Engineer: What are we starting from, and how does it sit? The target is a DUF2283 domain-containing protein from a Dehalococcoidia bacterium, possibly just one domain of it.

Target sequence: MKLEYDRKADAIYIYLSDAPYSYGRDLDKERRIDYAEDDTPIGVELLCVSEGLITDGLPNRAEIEQALSDRGIKIFA

Starting nanobody: QVQLQESGGGLVQAGGSLRLSCAASGTISFIPFMGWYRQAPGKQREWVAGITLHGRTNYADFVKGRFTISRDNAKNTVFLQMNSLKPEDTAVYYCNRDGVLEGEDEEPWGKGTQVTVSS

Co-folded model of the target and the binder:
């Protein structure tokens, strides 16, 4: 699972699939899921990383939580 | 591969405005964290502004509210609105990935777009 971190934005992007980007949806002001044209989740953008992340409702949640934990990134709940 | 093309530069008098554009294309045209950078002759390239897919923005201190970064995710285009330009803003402006992608080399820089601010 590939991650991209922007320290200046305090944000992380988690890549789920290599399919081409089509659209995104905000779960809330800090969490966005991106999709391919066939609605396959391709990535997740999470803001406010230093404050701790909420993973509820994310695709591939268990895998995402493991990837965040492996990198010492704080997760709530 | 992503190809980034900067445009919108030109010659403008101090106090004037310019709007820069950054179009991404190629086999991978999606970059979650985009930034604007600039390089004046004889100086190192410096970060100017960044934007996330959510639209959260951040700016270097020297911007002081004069520049606004924005993006159109449907067109995969990022913009920099530059107001109240000063001669010290004279530089070649570049867009590029603002984040650090694990296990990947840095993205190559484009040709940039020249901004020249006369006094």
């Amino acid at each position: 699972m590939k991650l991209e971190y922007d320290r200046k934005a305090d944000a992380i992007y988690i890549y789920l699939s290599d399919a081409p980007y089509s659209y995104g949806r905000d779960l809330d002001k800090e969490r966005r899921i991106d999709y391919a044209e066939d609605d396959t989740p391709i990535g997740v953008e999470l803001l406010c990383v230093s404050e701790g992340l909420i993973t509820d409702g994310l695709p591939n949640r268990a895998e995402i939580e493991q990837a965040l934990s492996d990198r010492g990134i704080k997760i709530f709940a | 591969q992503v190809q980034l093309q900067e445009s919108g530069g030109g010659l403008v008098q101090a106090g004037g405005s310019l709007r820069l554009s950054c179009a991404a294309s190629g086999t991978i045209s999606f970059i979650p964290f985009m930034g604007w950078y600039r390089q004046a002759p004889g100086k190192q390239r410096e970060w100017v502004a960044g934007i996330t897919l959510h639209g959260r923005t951040n700016y270097a201190d020297f911007v002081k509210g004069r520049f606004t970064i924005s993006r159109d995710n449907a067109k995969n285009t990022v913009f920099l609105q530059m107001n109240s330009l000063k001669p010290e803003d004279t530089a070649v402006y570049y867009c590029n990935r603002d984040g650090v992608l694990e296990g990947e080399d840095e993205e190559p820089w484009g040709k940039g777009t020249q901004v020249t601010v006369s006094s």

Analyst: All structures and binding effects here come from prediction, not measurement. The binder's CDR1 lies against the target's strands around Tyr13, CDR2 sits by target Glu45 and Leu47, and CDR3 runs alongside target Lys2 to Asp6. Numbering is sequential along each chain, with no antibody scheme. This design is our initial baseline.

Engineer: What does mutating the binder's glutamate 102 to glycine do? Glu102 hydrogen-bonds to target Leu3 and forms a salt bridge with target Arg71.

Analyst: Computed binding goes down sharply. Glycine keeps the backbone pairing with Leu3 but loses the packing and salt bridge, and binder Leu53 loses its hydrogen bond to target Glu45. Backbone pairing alone seems insufficient here.

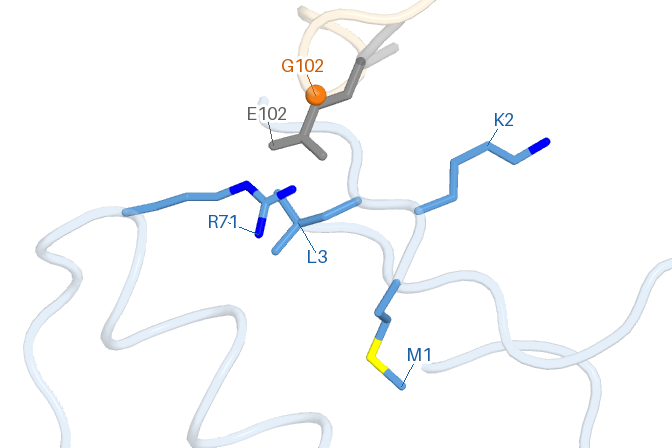
Glutamate 102 to glycine near target Leu3 and Arg71, with the old side chain gray, the new residue orange and target residues blue. Dashes in these pictures mark polar contacts in a single prediction; the discussion ignores those that don't recur across predictions.

Engineer: How about threonine 52 to serine with arginine 97 to glutamate? Thr52 touches target Leu47, while Arg97 forms a salt bridge with target Glu4 and hydrogen-bonds to Tyr15.

Analyst: The calculation strongly disfavors this candidate and finds no reliable pose. Placing an acid opposite Glu4 is a plausible cause, though the mutations aren't separated.

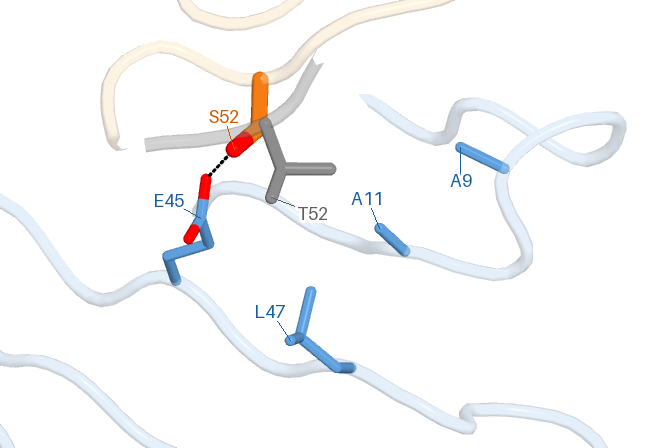
Threonine 52 to serine, with target Ala9, Ala11, Glu45 and Leu47.

Engineer: And arginine 97 to proline alone, at that same contact with Glu4 and Tyr15?

Analyst: The modelled interaction gets much weaker. Proline makes no lasting contact with the target. The lost charge pairing probably matters, and proline may also distort the start of CDR3.

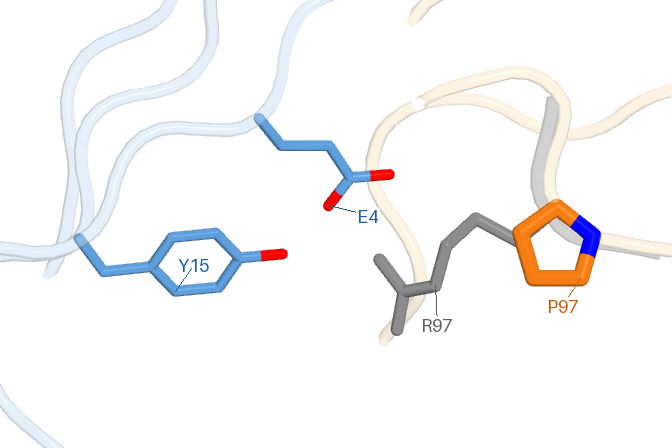
Arginine 97 to proline, with target Glu4 and Tyr15.

Engineer: What about leucine 53 to proline? Leu53 rests against target Tyr13 and Arg32, and its backbone hydrogen-bonds to Glu45.

Analyst: Computed binding is essentially unchanged, so the baseline stays. Proline touches Tyr13 and Glu45 but cannot donate a backbone hydrogen bond. In possible compensation, binder Thr52 now bonds to Glu45, and binder Asn73 and Ala74 reach target Tyr21.

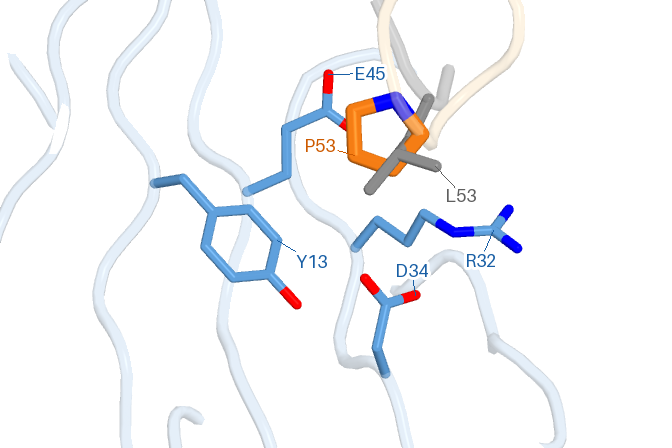
Leucine 53 to proline, with target Tyr13, Arg32, Asp34 and Glu45.

Engineer: Take phenylalanine 33 to tyrosine. Phe33 nestles among target Glu4, Asp6, Ala11, Ile12, Tyr13 and Glu45.

Analyst: The modelled interface deteriorates. Tyrosine keeps those neighbours and adds hydrogen bonds to Glu45 and the backbone of Ile12 and Tyr13, but binder Leu53 loses its bond to Glu45. Burying a hydroxyl may cost more than the new bonds repay.

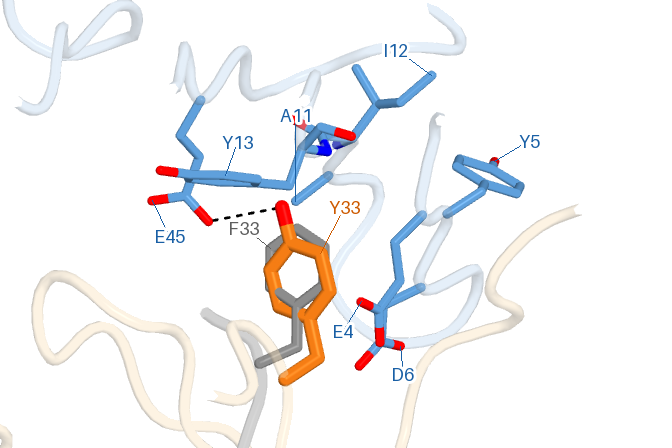
Phenylalanine 33 to tyrosine, with target Ala11, Ile12, Tyr13 and Glu45.

Engineer: Suppose we combine threonine 52 to leucine with histidine 54 to lysine. Both touch target Leu47, and His54 also lies against Glu30 through Arg32 and hydrogen-bonds to Glu45.

Analyst: That is predicted to diminish binding. Leucine adds packing on target Ala9 and Ala11, and lysine reaches target Asp26 and the backbone of Asp28 and Lys29. His54's side-chain bond to Glu45 is gone, but the contacts don't settle which mutation is responsible.

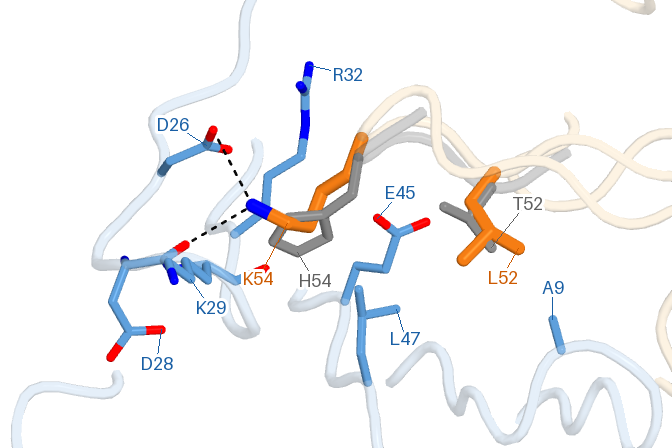
Threonine 52 to leucine and histidine 54 to lysine, with target Ala9, Asp26, Glu45 and Leu47.

Engineer: How does phenylalanine 30 to tyrosine fare with glycine 99 to arginine? Phe30 leans on target Tyr13 and Tyr21, while Gly99 only grazes Glu4, Tyr5 and Asp6.

Analyst: Computed binding drops steeply, and the placement becomes uncertain. Arginine might crowd CDR3 against the target's strand, but either mutation could be at fault.

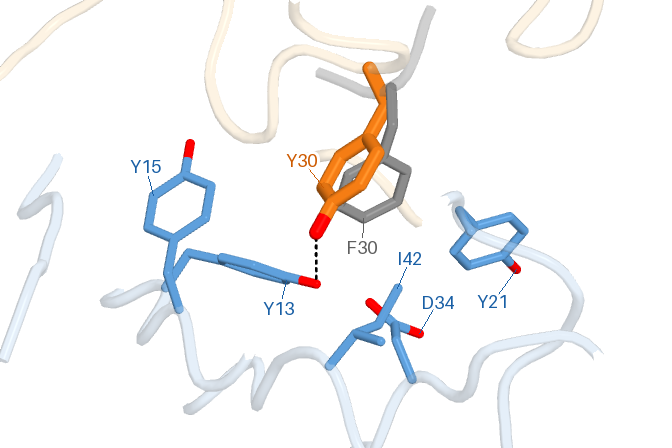
Phenylalanine 30 to tyrosine, with target Tyr13, Tyr15, Tyr21 and Ile42.

Engineer: What of phenylalanine 30 to alanine, at those same tyrosines, plus aspartate 98 to tyrosine? Asp98 sits against target Asp6, a like charge.

Analyst: This candidate is heavily disfavored by the calculation, with no dependable binding arrangement. Alanine may offer too little surface, or tyrosine may be too bulky.

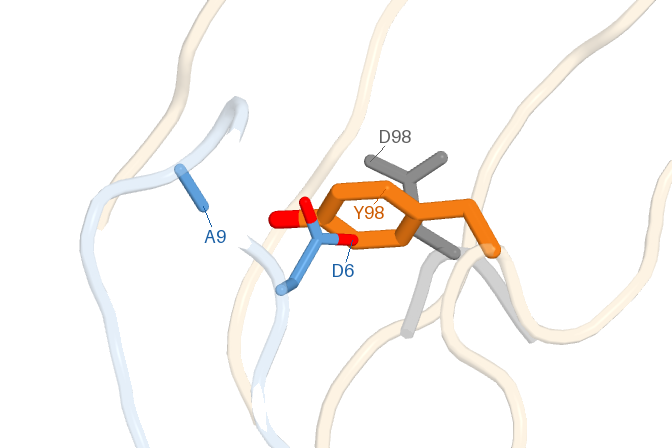
Aspartate 98 to tyrosine, with target Asp6 and Ala9.

Engineer: And valine 100 to arginine? Val100 pairs its backbone with that of target Tyr5.

Analyst: The modelled interaction becomes far weaker. The backbone bond survives and arginine gains no partner, so the contacts leave the size of the loss unexplained.

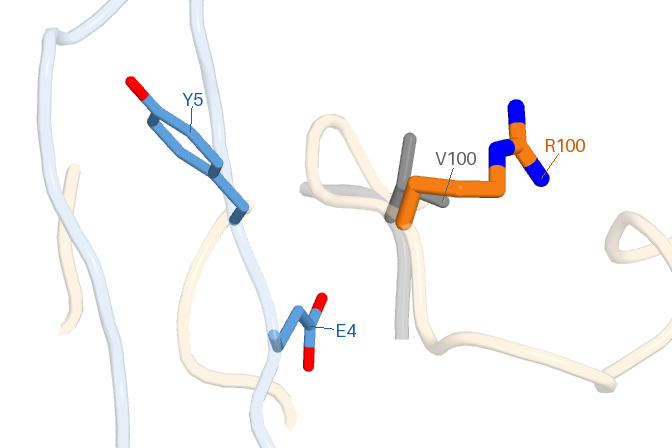
Valine 100 to arginine, with target Glu4 and Tyr5.

Engineer: Consider phenylalanine 33 to arginine with asparagine 58 to glycine. Phe33 occupies the site by target Ala11 and Tyr13, and Asn58 hydrogen-bonds to target Lys8's backbone.

Analyst: The modelled interface deteriorates severely, leaving no trustworthy pose. A flexible, charged chain probably replaces the ring poorly, even with acids nearby, though the glycine could contribute.

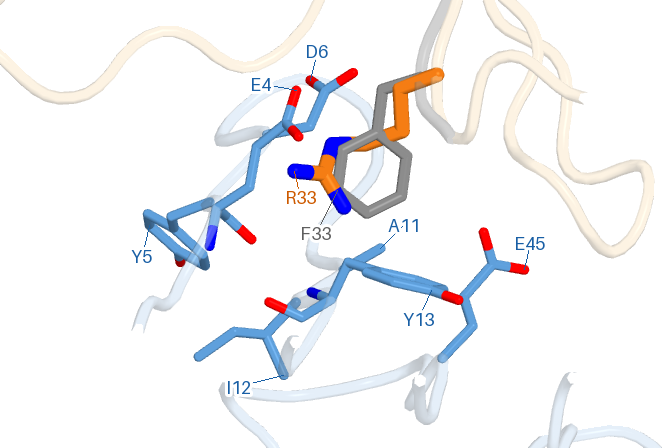
Phenylalanine 33 to arginine, laid onto the baseline's pose, with target Glu4, Asp6, Tyr13 and Glu45.

Engineer: What happens with aspartate 98 to glutamate, beside target Asp6?

Analyst: The modelled interaction holds about level, and the baseline stays. The longer side chain reaches target Lys8 but keeps a negative charge next to Asp6, so any repulsion presumably remains.

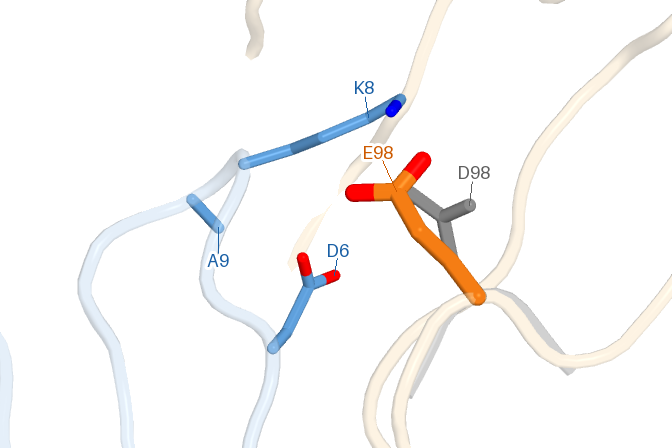
Aspartate 98 to glutamate, with target Asp6, Lys8 and Ala9.

Engineer: How about histidine 54 to glycine with aspartate 98 to histidine? His54 contacts target Glu30 through Arg32, Glu45 and Leu47, and Asp98 faces Asp6.

Analyst: The pair is favored by the calculation and becomes the baseline. His98 hydrogen-bonds to Asp6 and touches Lys8, while Gly54 keeps only the backbone bond to Glu45. Binder Thr52 gains a bond to Glu45 and binder Leu53 reaches target Tyr21, although binder Asn58 lets go of Lys8. Relieving the repulsion and uncrowding CDR2 could both help, but neither mutation is isolated.

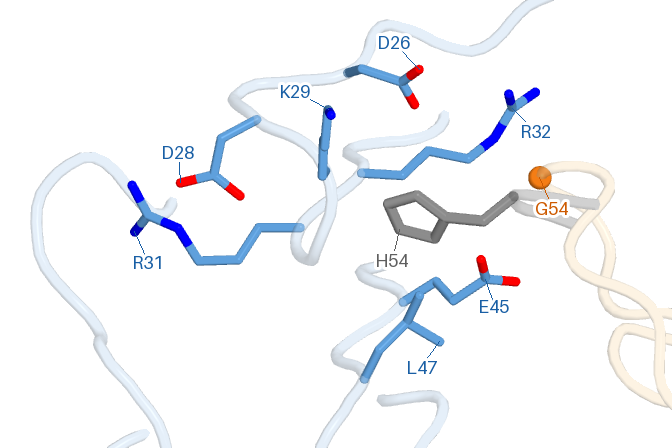
Histidine 54 to glycine, with target Arg31, Arg32, Glu45 and Leu47.

Engineer: From that baseline, what does glycine 54 to arginine do? Gly54 has just its backbone bond to target Glu45.

Analyst: Computed binding goes down. Arginine keeps that bond, forms a salt bridge with target Asp26 and bonds to the backbone of Asp28 and Lys29, while binder Arg56 loses its own bond to Lys29. As with lysine earlier, these contacts may not repay the cost of immobilizing a long side chain.

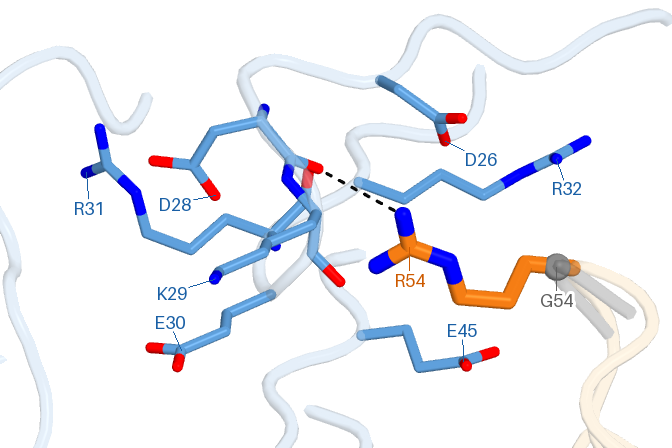
Glycine 54 to arginine, with target Asp26, Asp28, Lys29 and Glu45.

Engineer: And phenylalanine 33 to leucine? The ring now touches target Glu4 through Asp6 and Ala11 through Tyr13.

Analyst: That is predicted to diminish binding greatly. Leucine reaches only Glu4 and Tyr13. Binder Glu102 also comes away from target Leu3, and binder Glu104 from target Lys2, suggesting that filling this site helps seat CDR3.

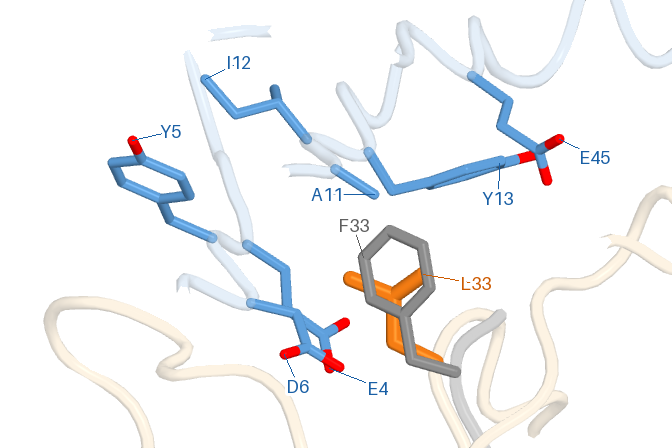
Phenylalanine 33 to leucine, with target Glu4, Asp6, Ala11 and Tyr13.

Engineer: What does phenylalanine 33 to tyrosine do on this baseline, between those same target strands?

Analyst: The modelled interaction gets weaker. Tyrosine bonds to target Glu45, while binder Thr52, Leu53 and Gly54 all lose their bonds to it. The hydroxyl appears to compete with CDR2 for that carboxylate.

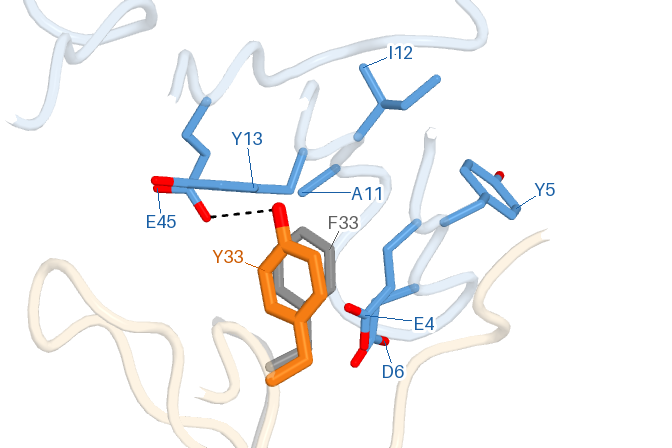
Phenylalanine 33 to tyrosine, with target Tyr5, Ala11, Tyr13 and Glu45.

Engineer: What about phenylalanine 30 to isoleucine? In this baseline, Phe30 contacts target Tyr13, Tyr15, Tyr21 and Ile42.

Analyst: The modelled interface improves, and this candidate becomes the baseline. Isoleucine touches only Tyr21, while binder Leu53 gains contact with target Asp34. A more compact hydrophobic group may let the neighbouring loop settle, although the contacts alone don't explain the gain.

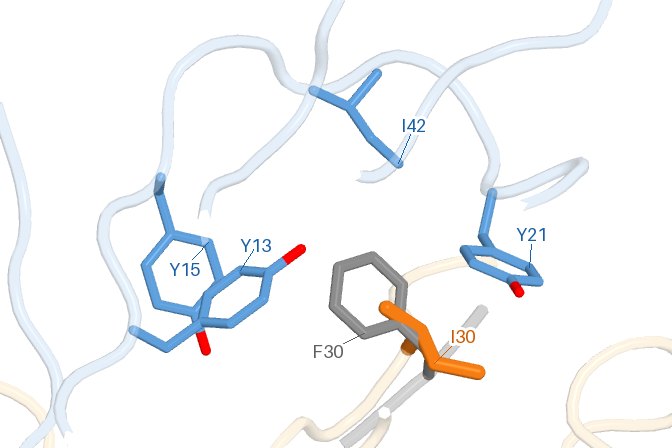
Phenylalanine 30 to isoleucine, with target Tyr13, Tyr15, Tyr21 and Ile42.

Engineer: Take phenylalanine 33 to isoleucine with glycine 99 to leucine. Phe33 spans target Glu4 through Asp6 and Ala11 through Tyr13, and Gly99 skims the former stretch.

Analyst: Computed binding falls a long way, and no convincing pose emerges. Isoleucine may underfill the ring's site, as leucine seems to, and bulk at 99 may add crowding.

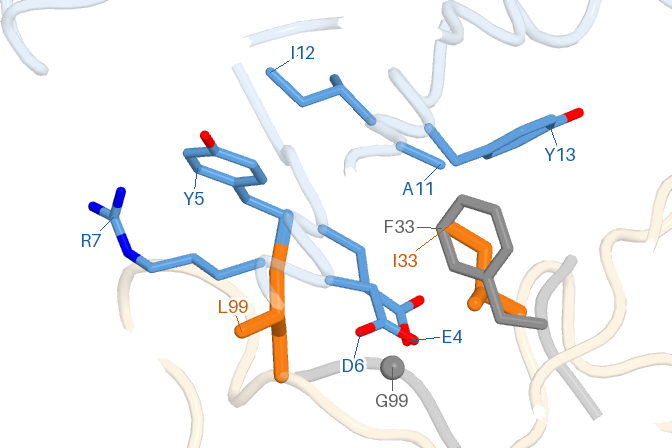
Phenylalanine 33 to isoleucine and glycine 99 to leucine, with target Glu4, Tyr5, Asp6 and Tyr13.

Engineer: And phenylalanine 33 to tyrosine, at that same site, with glutamate 104 to isoleucine? Glu104 forms a salt bridge with target Lys2.

Analyst: The calculation disfavors it. Isoleucine finds no stable partner. Tyrosine bonds to target Glu45 and the backbone of Ile12 and Tyr13, while binder Thr52 and Leu53 lose their bonds to Glu45. Tyrosine alone is unfavorable on earlier baselines, so the salt bridge's share is unclear.

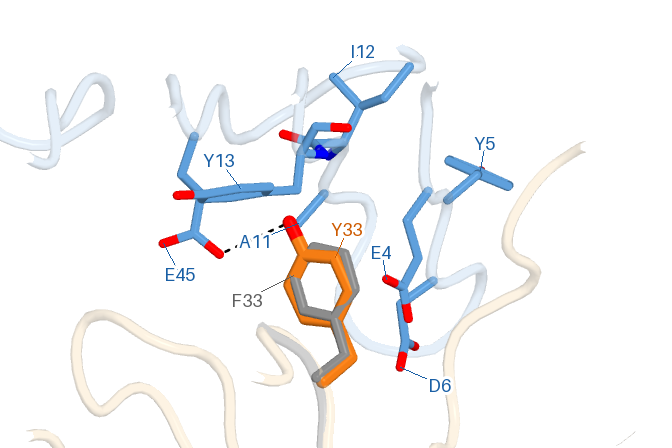
Phenylalanine 33 to tyrosine, with target Ala11, Ile12, Tyr13 and Glu45.

Engineer: Which design comes out best overall?

Analyst: The one carrying phenylalanine 30 to isoleucine, histidine 54 to glycine and aspartate 98 to histidine. Its predicted binding is far stronger than the starting design's, and its interface is modelled with confidence.

Final sequence: QVQLQESGGGLVQAGGSLRLSCAASGTISIIPFMGWYRQAPGKQREWVAGITLGGRTNYADFVKGRFTISRDNAKNTVFLQMNSLKPEDTAVYYCNRHGVLEGEDEEPWGKGTQVTVSS

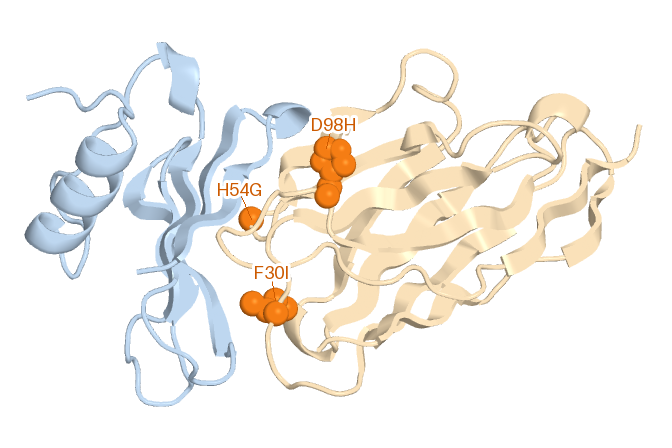
The final complex, with the target pale blue, the binder pale orange and the side chains that differ from the start as orange spheres.

Engineer: So what does this target want from a binder?

Analyst: The predictions favor phenylalanine at binder position 33, filling the site among target Glu4, Ala11 and Tyr13 while leaving Glu45 free to bond with CDR2. They favor CDR3 pairing its backbone with target Leu3 and Tyr5, with Val100 retained, Arg97 opposite target Glu4 and Glu102 opposite target Arg71. Position 30 suits a compact hydrophobic residue against target Tyr21. Glycine at 54 and histidine at 98, a hydrogen-bond partner for target Asp6, are favored as a pair.

They argue against tyrosine or leucine at 33, long basic side chains at 54, arginine at 100, and removing the charged side chains at 97 or 102. Bulk at 99 is suspect, though it appears only alongside other mutations. New hydrogen bonds and salt bridges are no assurance of better predicted binding, especially when they displace existing ones.